# Side-chain substitutions in a nanobody against a MarR-type protein

## The starting design

The starting design was a 125-residue nanobody (VHH), modelled against an HTH marR-type domain-containing protein from Bacillales.

Target sequence: MNMKRNDYHLDDSLGYKLFQASRLMNSRLNRNFKDNDFNLSYEQWQVLSRLFDEDGQTQNQLAIRNERDQAGISRLIDNLIKRNLVRRVPQKDDRRVNLIYLTEETKAVQHELEALATMTINQASMNIDPKELEITLRILDQIRKNLE

Starting nanobody: QVQLQESGGGLVQAGGSLRLSCTTSGFTSNPAILSWFRQAPGEEREFVGAIRQRNGITYYADSVKGRFTISRDNAKNTFYLQMNSLKTEDTAVYYCAALERLDLAFMKPEAQAYWGQGTQVTVSS

Predicted structure:
Amino acid sequence: MNMKRNDYHLDDSLGYKLFQASRLMNSRLNRNFKDNDFNLSYEQWQVLSRLFDEDGQTQNQLAIRNERDQAGISRLIDNLIKRNLVRRVPQKDDRRVNLIYLTEETKAVQHELEALATMTINQASMNIDPKELEITLRILDQIRKNLE
Amino acid sequence: QVQLQESGGGLVQAGGSLRLSCTTSGFTSNPAILSWFRQAPGEEREFVGAIRQRNGITYYADSVKGRFTISRDNAKNTFYLQMNSLKTEDTAVYYCAALERLDLAFMKPEAQAYWGQGTQVTVSS
């Protein structure tokens, strides 16, 4: 019989469970991309997914929406440009502001990438009641609000 | 040695159809992308279309969408470009090309790993 501590056990803690679930989902997404000849990190996918929803965003918009500083988002975008995933176009009215657009190749593979992201979610959600998953997502939203 | 060989080029009147073939050999594993490019006199090679070997998904340049279709016969190591409703601006040397792995520059001529020798397609008015 184990003595009860102050109700904290790492393996049962909210923080550890969130960390491990996130790490495993990101690792599986990366593997699913790799197995289909795409070499994308989770961070790169986040940027692409934002642009699939709305092409032609500024670097600042992408930094805010992905909760990254300007230096971090700039390096990420530079890598995406080198790999021909996006292109940087100076804004017509202000050459110091760059708009980020998907390349034609990236647009051509959008459905394939989104299908792999969906497959990853389905793999992670196997044997989970959809109603319980919906509740879990709402709980995760509340946790974010409490800690913002 | 990897080889790609086009065939089926020729002279055709505008509005007509033509089917090009590309036979592949010498690959140690199936290439990820098989593509068609074309080059008109005095111009750079331009992307026409491609097919993913894994899943058969096809991609087309806007100028040929709805008129051209790519298909393949893996048993014959051959893929095809069916060209319908041909226009005089389709006149070019057509090349097949291959990439061993998916590269998201696959629409760019400089990214291709292997090229065929080309076949002339001439569309007369």
């Amino acid at each position: 019989m184990n003595m009860k501590r102050n109700d904290y056990h790492l393996d049962d803690s909210l923080g550890y469970k969130l960390f491990q679930a996130s790490r495993l989902m990101n690792s599986r997404l990366n593997r699913n991309f790799k197995d289909n000849d795409f070499n994308l990190s989770y961070e790169q996918w986040q940027v692409l997914s934002r642009l699939f929803d709305e092409d032609g965003q500024t670097q600042n918009q992408l930094a805010i929406r992905n909760e990254r500083d300007q230096a971090g988002i700039s390096r990420l975008i530079d890598n995406l440009i080198k790999r021909n995933l996006v292109r940087r176009v100076p804004q017509k009215d202000d050459r110091r502001v760059n708009l980020i657009y998907l390349t034609e190749e990236t647009k051509a593979v959008q459905h394939e990438l989104e299908a792999l992201a969906t497959m990853t979610i389905n793999q992670a959600s196997m044997n989970i009641d959809p109603k319980e998953l919906e509740i879990t997502l709402r709980i995760l939203d509340q946790i974010r609000k409490n800690l913002e | 040695q990897v080889q790609l060989q086009e065939s089926g080029g020729g002279l055709v009147q505008a509005g007509g159809s033509l089917r090009l073939s590309c036979t592949t050999s010498g690959f140690t594993s199936n290439p990820a992308i098989l593509s068609w490019f074309r080059q008109a006199p005095g111009e750079e090679r331009e992307f026409v279309g491609a097919i993913r070997q894994r899943n058969g998904i096809t991609y087309y340049a806007d100028s040929v969408k709805g008129r051209f279709t790519i298909s393949r016969d893996n048993a014959k190591n051959t893929f095809y470009l069916q060209m319908n409703s041909l226009k005089t601006e389709d006149t070019a040397v057509y090349y097949c090309a291959a990439l061993e792995r998916l590269d998201l520059a696959f629409m760019k001529p400089e990214a291709q790993a292997y090229w065929g020798q080309g076949t002339q397609v001439t569309v007369s008015s």

All structures and binding changes were predicted by computation, and none was checked by measurement. Numbering runs sequentially along each chain, not by an antibody scheme.

The nanobody met the target through CDR2 and CDR3. In CDR2, Arg52 and Arg54 formed salt bridges with target Glu112 and Asp37, respectively, and hydrogen bonds to the target backbone at Asn36 and Asp35. Binder Ile57 lay against target Glu112, while binder Tyr59 hydrogen-bonded to that glutamate and covered target Ala108 and Val109.

In CDR3, Leu102 rested on target Asp37 and Phe38. Binder Leu104 sat among target Phe38, Leu85 and Val109, its backbone hydrogen-bonded to target Asn84, which binder Ala105 also touched. Binder Phe106, Met107 and Lys108 gathered around Glu105 on a target helix.

## Design 1: Leu102Phe

The computed call for Leu102Phe was that binding went up relative to the starting design. The new CDR3 ring lay against the same target loop residues as the leucine, Asp37 and Phe38, and its broader face probably covered them more fully. Binder framework residue Asp62 also came near target Glu104, a potentially unfavorable pairing of like charges. Phe102 was carried forward.

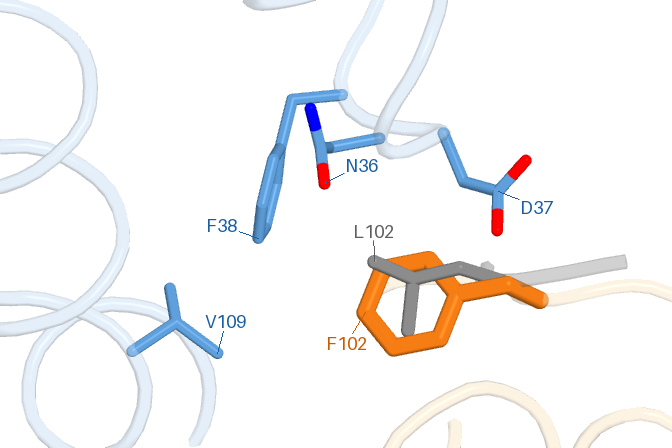
Leu102Phe, with the old side chain in gray, the new one in orange, and target Asn36, Asp37, Phe38 and Val109 in blue. Throughout, dashed lines are the polar contacts of just the one model drawn; the text counts only contacts that most of the models share.

## Design 2: Gln53Val

For the Gln53Val variant, predicted binding was on par with that of the best design so far. Although this CDR2 position lay between two interface arginines, neither glutamine nor valine made steady contact with the target, which probably explained the tolerance. Gln53 stayed.

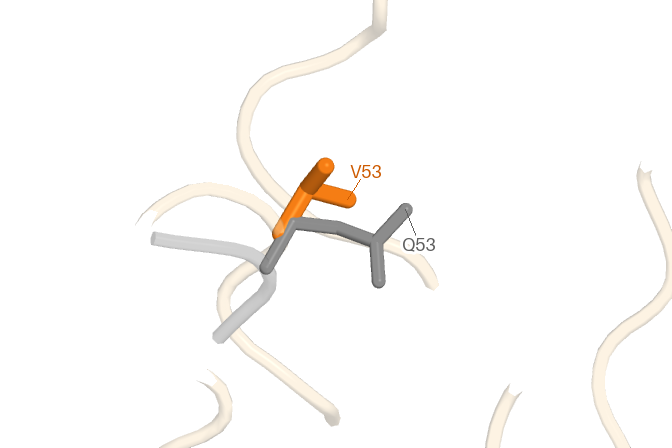
Gln53Val, with no target residue close enough to be drawn.

## Design 3: Leu104Phe

Of the best design so far and its Leu104Phe variant, the better predicted binder was the variant, by a wide margin. In the Phe102 background, the leucine touched target Leu85 and Val109. Phenylalanine kept these contacts and the backbone hydrogen bond to target Asn84, and also reached target Phe38 and Leu40. The larger ring appeared to fill a hydrophobic pocket that leucine had only partly occupied. Phe104 was carried forward alongside Phe102.

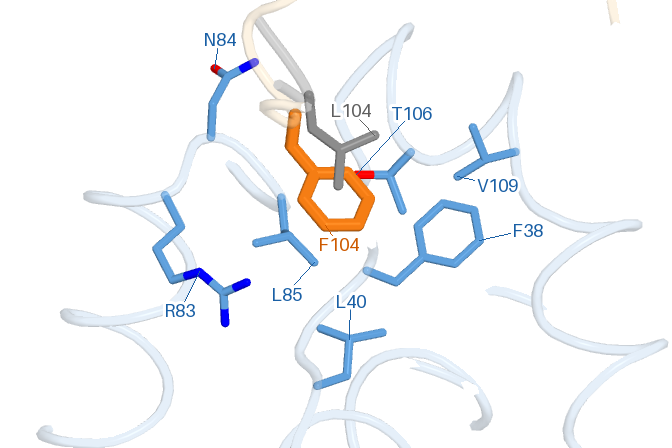
Leu104Phe among target residues including Phe38, Leu40, Asn84, Leu85 and Val109.

## Design 4: Phe102Val

Under Phe102Val, modelled binding was far worse than for the best design so far. Valine still touched target Asp37 but no longer reached target Phe38. The short, branched side chain was evidently a poor replacement despite being hydrophobic, suggesting that this position needed enough length to meet the target's ring. Phe102 was retained.

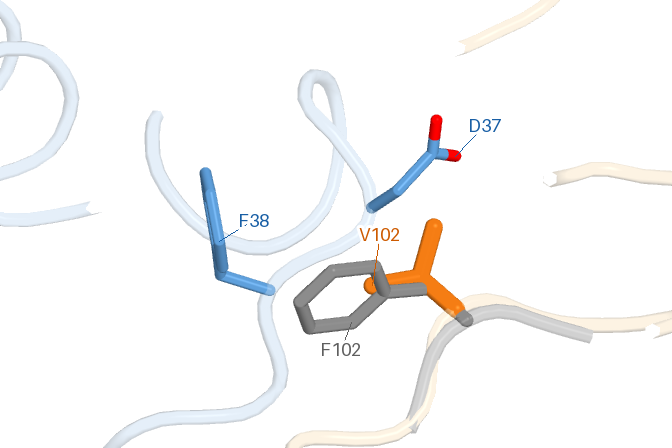
Phe102Val beside target Asp37 and Phe38.

## Design 5: Ile57Asn

Ile57Asn was predicted to leave binding about as it was. In CDR2, asparagine lay against target Glu112 as isoleucine had and added a hydrogen bond to it, and binder Asn55 gained one too. Such bonds may merely replace those that the polar groups would otherwise make with water, giving little net benefit. The substitution was not kept.

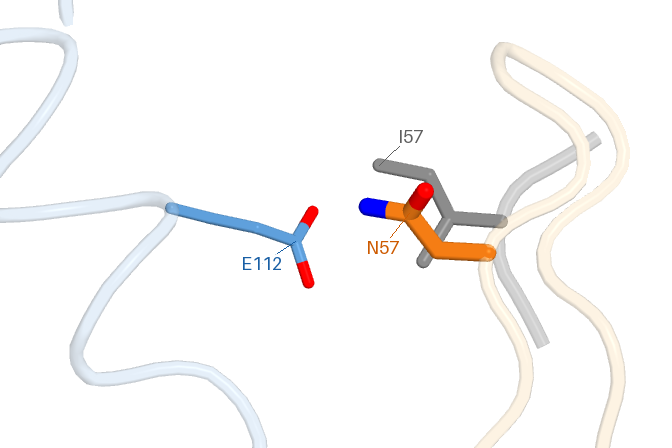
Ile57Asn beside target Glu112.

## Design 6: Arg52Trp

Adding Arg52Trp to the best design so far made predicted binding weaker. The CDR2 arginine had formed salt bridges with target Asp37 and Glu112 and a hydrogen bond to the backbone of target Asn36. Tryptophan traded these for contact with target Phe38, and binder Tyr59 lost both its hydrogen bond and its packing with target Glu112.

Binder Phe102 gained contact with target Val109, but the added nonpolar packing apparently could not replace a positive charge between acidic residues. Arg52 stayed.

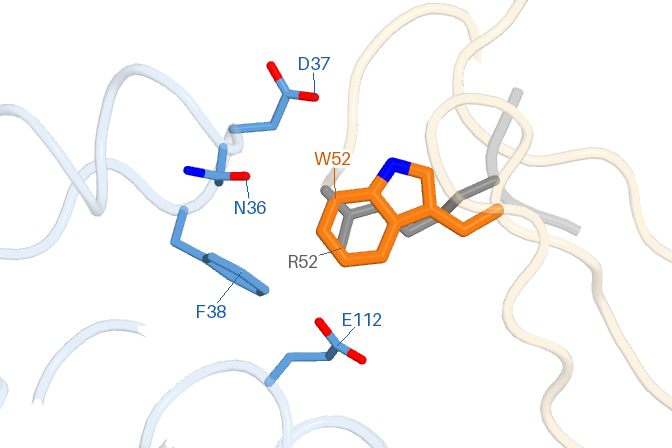
Arg52Trp with target Asn36, Asp37, Phe38 and Glu112.

## Design 7: Arg54Ser

The call for Arg54Ser was that predicted binding stayed about flat. Serine gave up the salt bridge to target Asp37 and the hydrogen bond to the backbone of target Asp35, and only grazed Asp37. The lost contacts did not explain the outcome, though binder Arg52 may have supplied enough positive charge in this region. Arg54 was retained.

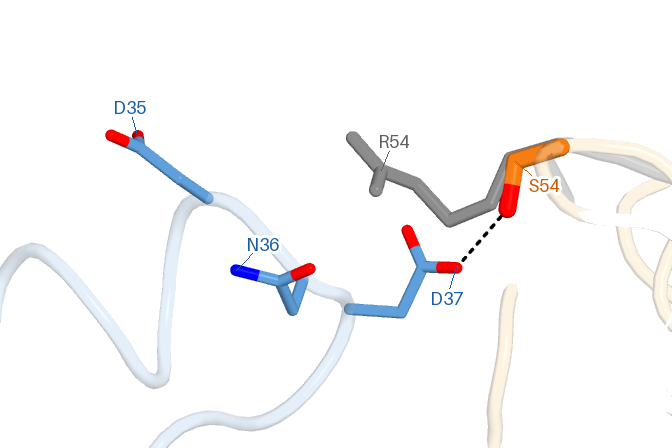
Arg54Ser near target Asp35, Asn36 and Asp37.

## Design 8: Asp103Ser

For Asp103Ser, expected binding was level with that of the best design so far. This residue sat between Phe102 and Phe104 in CDR3, yet neither aspartate nor serine held a lasting contact with the target. Its negative charge seemed to matter little to the interface, and Asp103 was left in place.

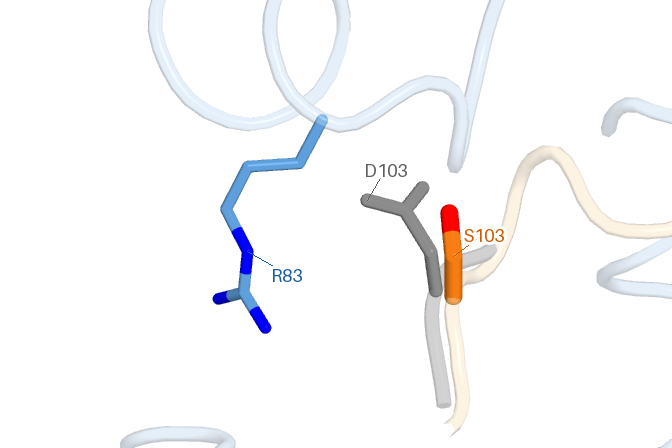
Asp103Ser with target Arg83.

## Design 9: Arg54Lys

Between the best design so far and the Arg54Lys variant, neither was clearly the better predicted binder. Lysine reproduced the salt bridge to target Asp37 and the hydrogen bond to the backbone of target Asp35. Since serine had fared similarly without them, the position appeared tolerant whether or not it carried a charge. Arg54 again stayed.

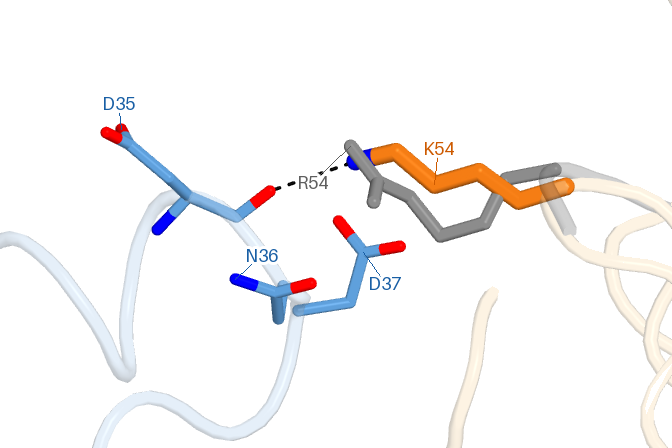
Arg54Lys near target Asp35, Asn36 and Asp37.

## Design 10: Phe104Trp

Under Phe104Trp, computed binding was essentially unaffected. Tryptophan preserved the contacts with target Phe38, Leu40, Leu85 and Val109 and the backbone hydrogen bond to target Asn84. It also pressed against target Asn84, Thr106 and Leu113. The pocket thus had room for a larger aromatic group, but phenylalanine may already have captured most of the benefit of filling it. Phe104 was retained.

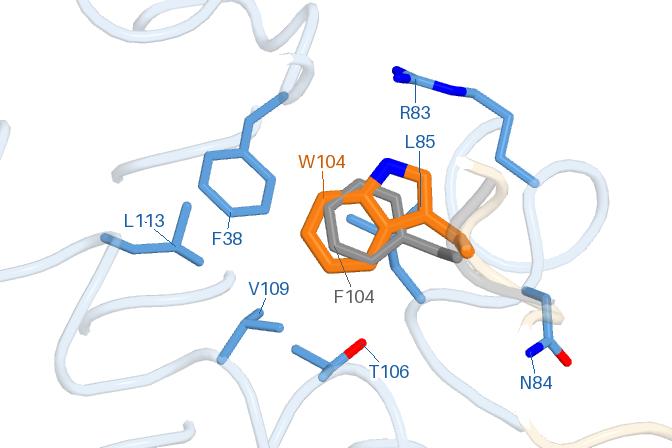
Phe104Trp among target residues including Phe38, Asn84, Leu85, Thr106, Val109 and Leu113.

## Design 11: Asn55Thr

Asn55Thr was expected to leave binding much as it was. The CDR2 asparagine had only brushed target Glu112, and threonine made no steady contact. Binder Arg54 lost its hydrogen bond to the backbone of target Asp35, a bond that Arg54Ser had already suggested was dispensable. The substitution was not carried forward.

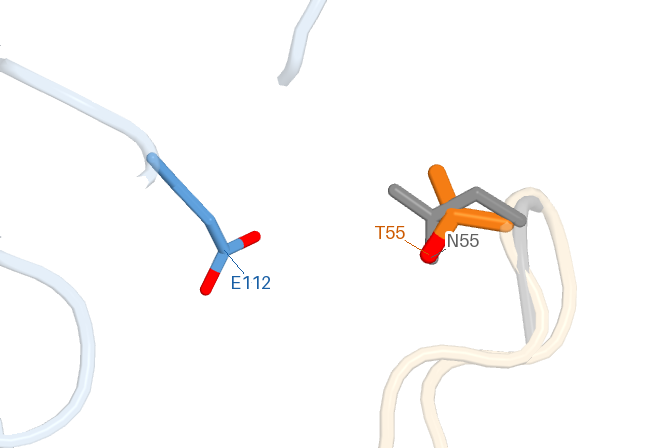
Asn55Thr near target Glu112.

## Design 12: Phe102Tyr

Introducing Phe102Tyr made modelled binding weaker than that of the best design so far. Tyrosine still lay against target Asp37 and Phe38, but binder Phe104 lost contact with target Val109. The added hydroxyl may have been awkward to accommodate beside the hydrophobic patch, disturbing the nearby ring. Phe102 stayed.

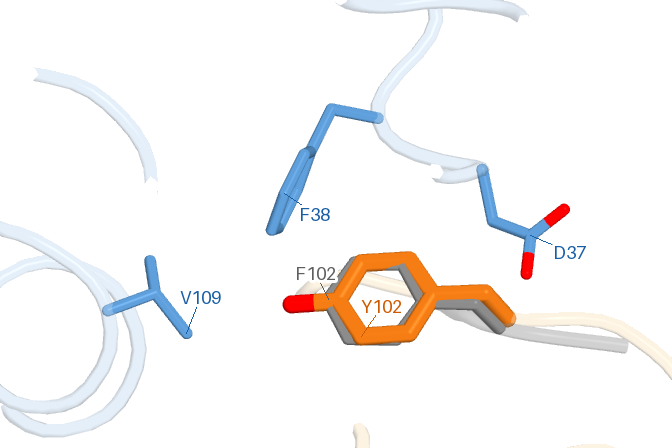
Phe102Tyr with target Asp37, Phe38 and Val109.

## Design 13: Ala105Thr

The computed call for Ala105Thr was roughly flat binding. Threonine rested against target Asn84 as alanine had, and binder Phe104 picked up contact with target Thr106. This CDR3 site seemed to accept a slightly larger, more polar side chain without profiting from it. Ala105 was retained.

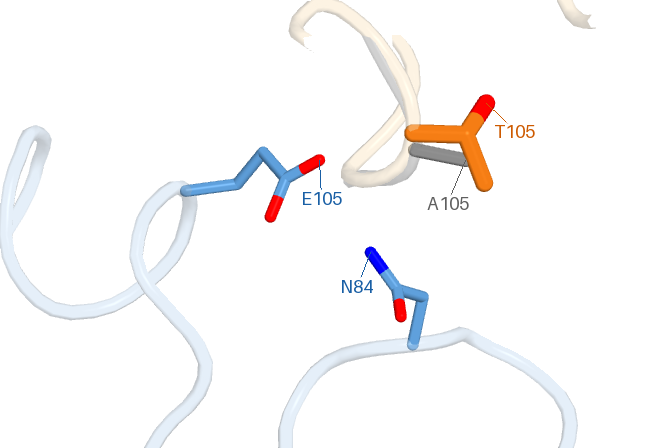
Ala105Thr beside target Asn84 and Glu105.

## Design 14: Phe104Thr

For the Phe104Thr variant, predicted binding was far weaker than that of the best design so far. Threonine kept the backbone hydrogen bond to target Asn84 and the contact with target Leu85, and added a hydrogen bond to the backbone of target Arg83. However, it no longer reached target Phe38, Leu40 or Val109. The new polar bond apparently could not make up for leaving much of the hydrophobic pocket empty. Phe104 stayed.

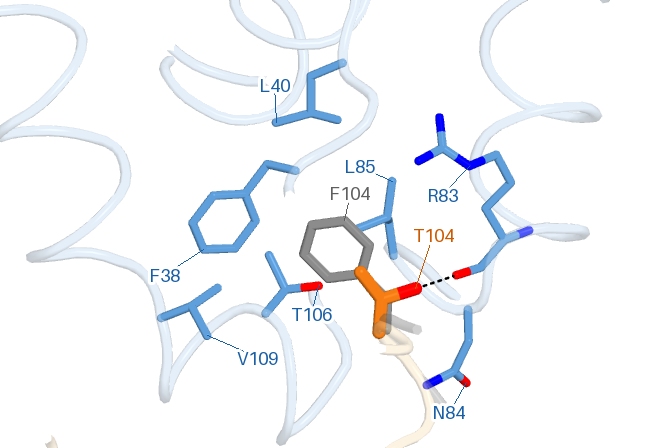
Phe104Thr among target residues including Phe38, Leu40, Arg83, Asn84, Leu85 and Val109.

## Design 15: Met107Lys

Of the best design so far and the Met107Lys variant, the former was by far the better predicted binder. The CDR3 methionine had lain across target Glu104 and Glu105, with a backbone hydrogen bond to the latter. Lysine kept only the packing against Glu105. Binder Lys108 also lost its salt bridge to that glutamate, and binder Tyr59 lost its packing against target Glu112, although binder Asn55 gained a hydrogen bond there.

A positive charge might seem suited to this acidic helix, but the new lysine formed no salt bridge. Methionine's uncharged side chain probably helped seat this stretch of CDR3, and it was retained.

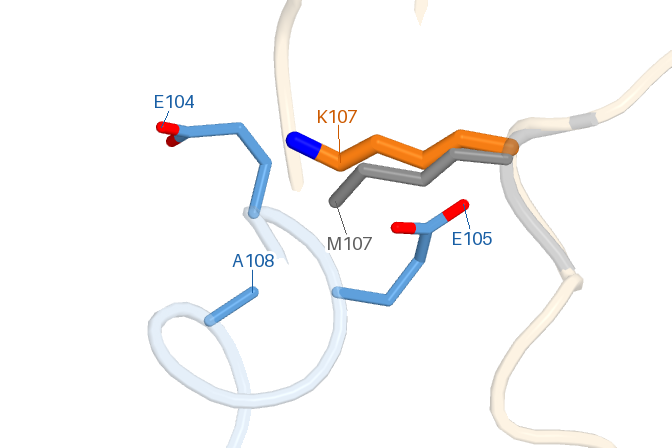
Met107Lys with target Glu104, Glu105 and Ala108.

## Design 16: Arg52Lys

Under Arg52Lys, predicted binding was about the same as for the best design so far. Lysine kept the salt bridge to target Glu112 but lost the one to target Asp37, along with the hydrogen bond to the backbone of target Asn36. Taken with Arg52Trp, this suggested that a positive charge paired with Glu112 was the main requirement here. Arg52 stayed.

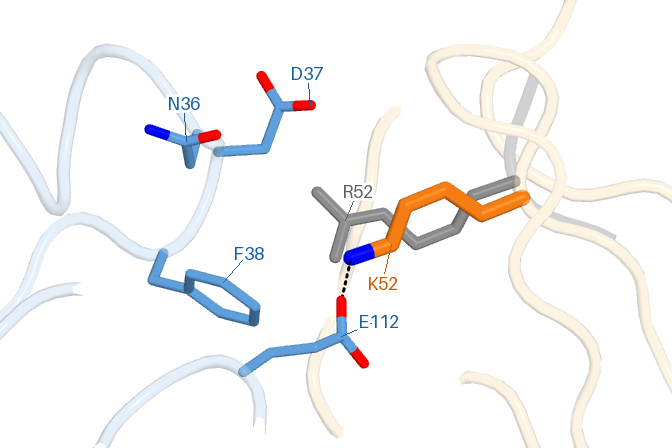
Arg52Lys with target Asn36, Asp37, Phe38 and Glu112.

## The final design: Leu102Phe/Leu104Phe

The best design overall carried Leu102Phe/Leu104Phe. It was predicted to bind far better than the starting design, and its interface was modelled with confidence.

Final nanobody: QVQLQESGGGLVQAGGSLRLSCTTSGFTSNPAILSWFRQAPGEEREFVGAIRQRNGITYYADSVKGRFTISRDNAKNTFYLQMNSLKTEDTAVYYCAALERFDFAFMKPEAQAYWGQGTQVTVSS

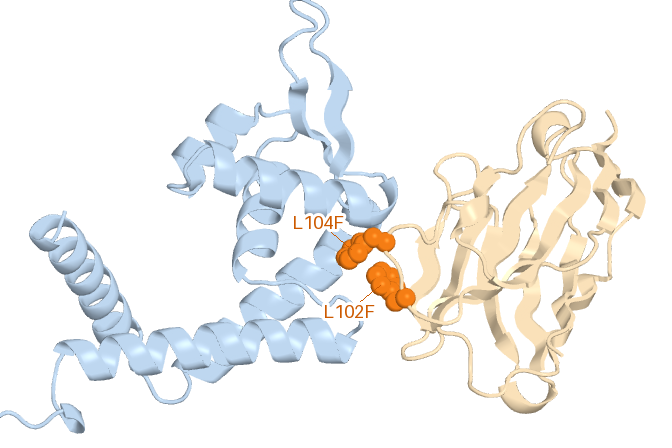
The whole final complex, with the target in pale blue, the binder in pale orange and the Leu102Phe/Leu104Phe side chains as orange spheres.

## What this target wants from a binder

The predictions favored aromatic CDR3 side chains against the target's hydrophobic patch. Binder position 104 needed a large ring among target Phe38, Leu40, Leu85 and Val109: phenylalanine and tryptophan served about equally, while leucine and threonine fell far behind. At binder position 102, against target Asp37 and Phe38, phenylalanine was preferred over leucine, tyrosine and valine.

Around this core, the predictions favored arginine or lysine at binder position 52, paired with target Glu112, and methionine over lysine at binder position 107. The substitutions tried at binder positions 53, 54, 55, 57, 103 and 105 made little difference, even when polar contacts were gained or lost.

The binder changes to avoid, on these predictions, were small side chains at 102 or 104, a hydroxyl on the ring at 102, a bulky neutral residue at 52, and lysine at 107, despite the acidic surface facing it.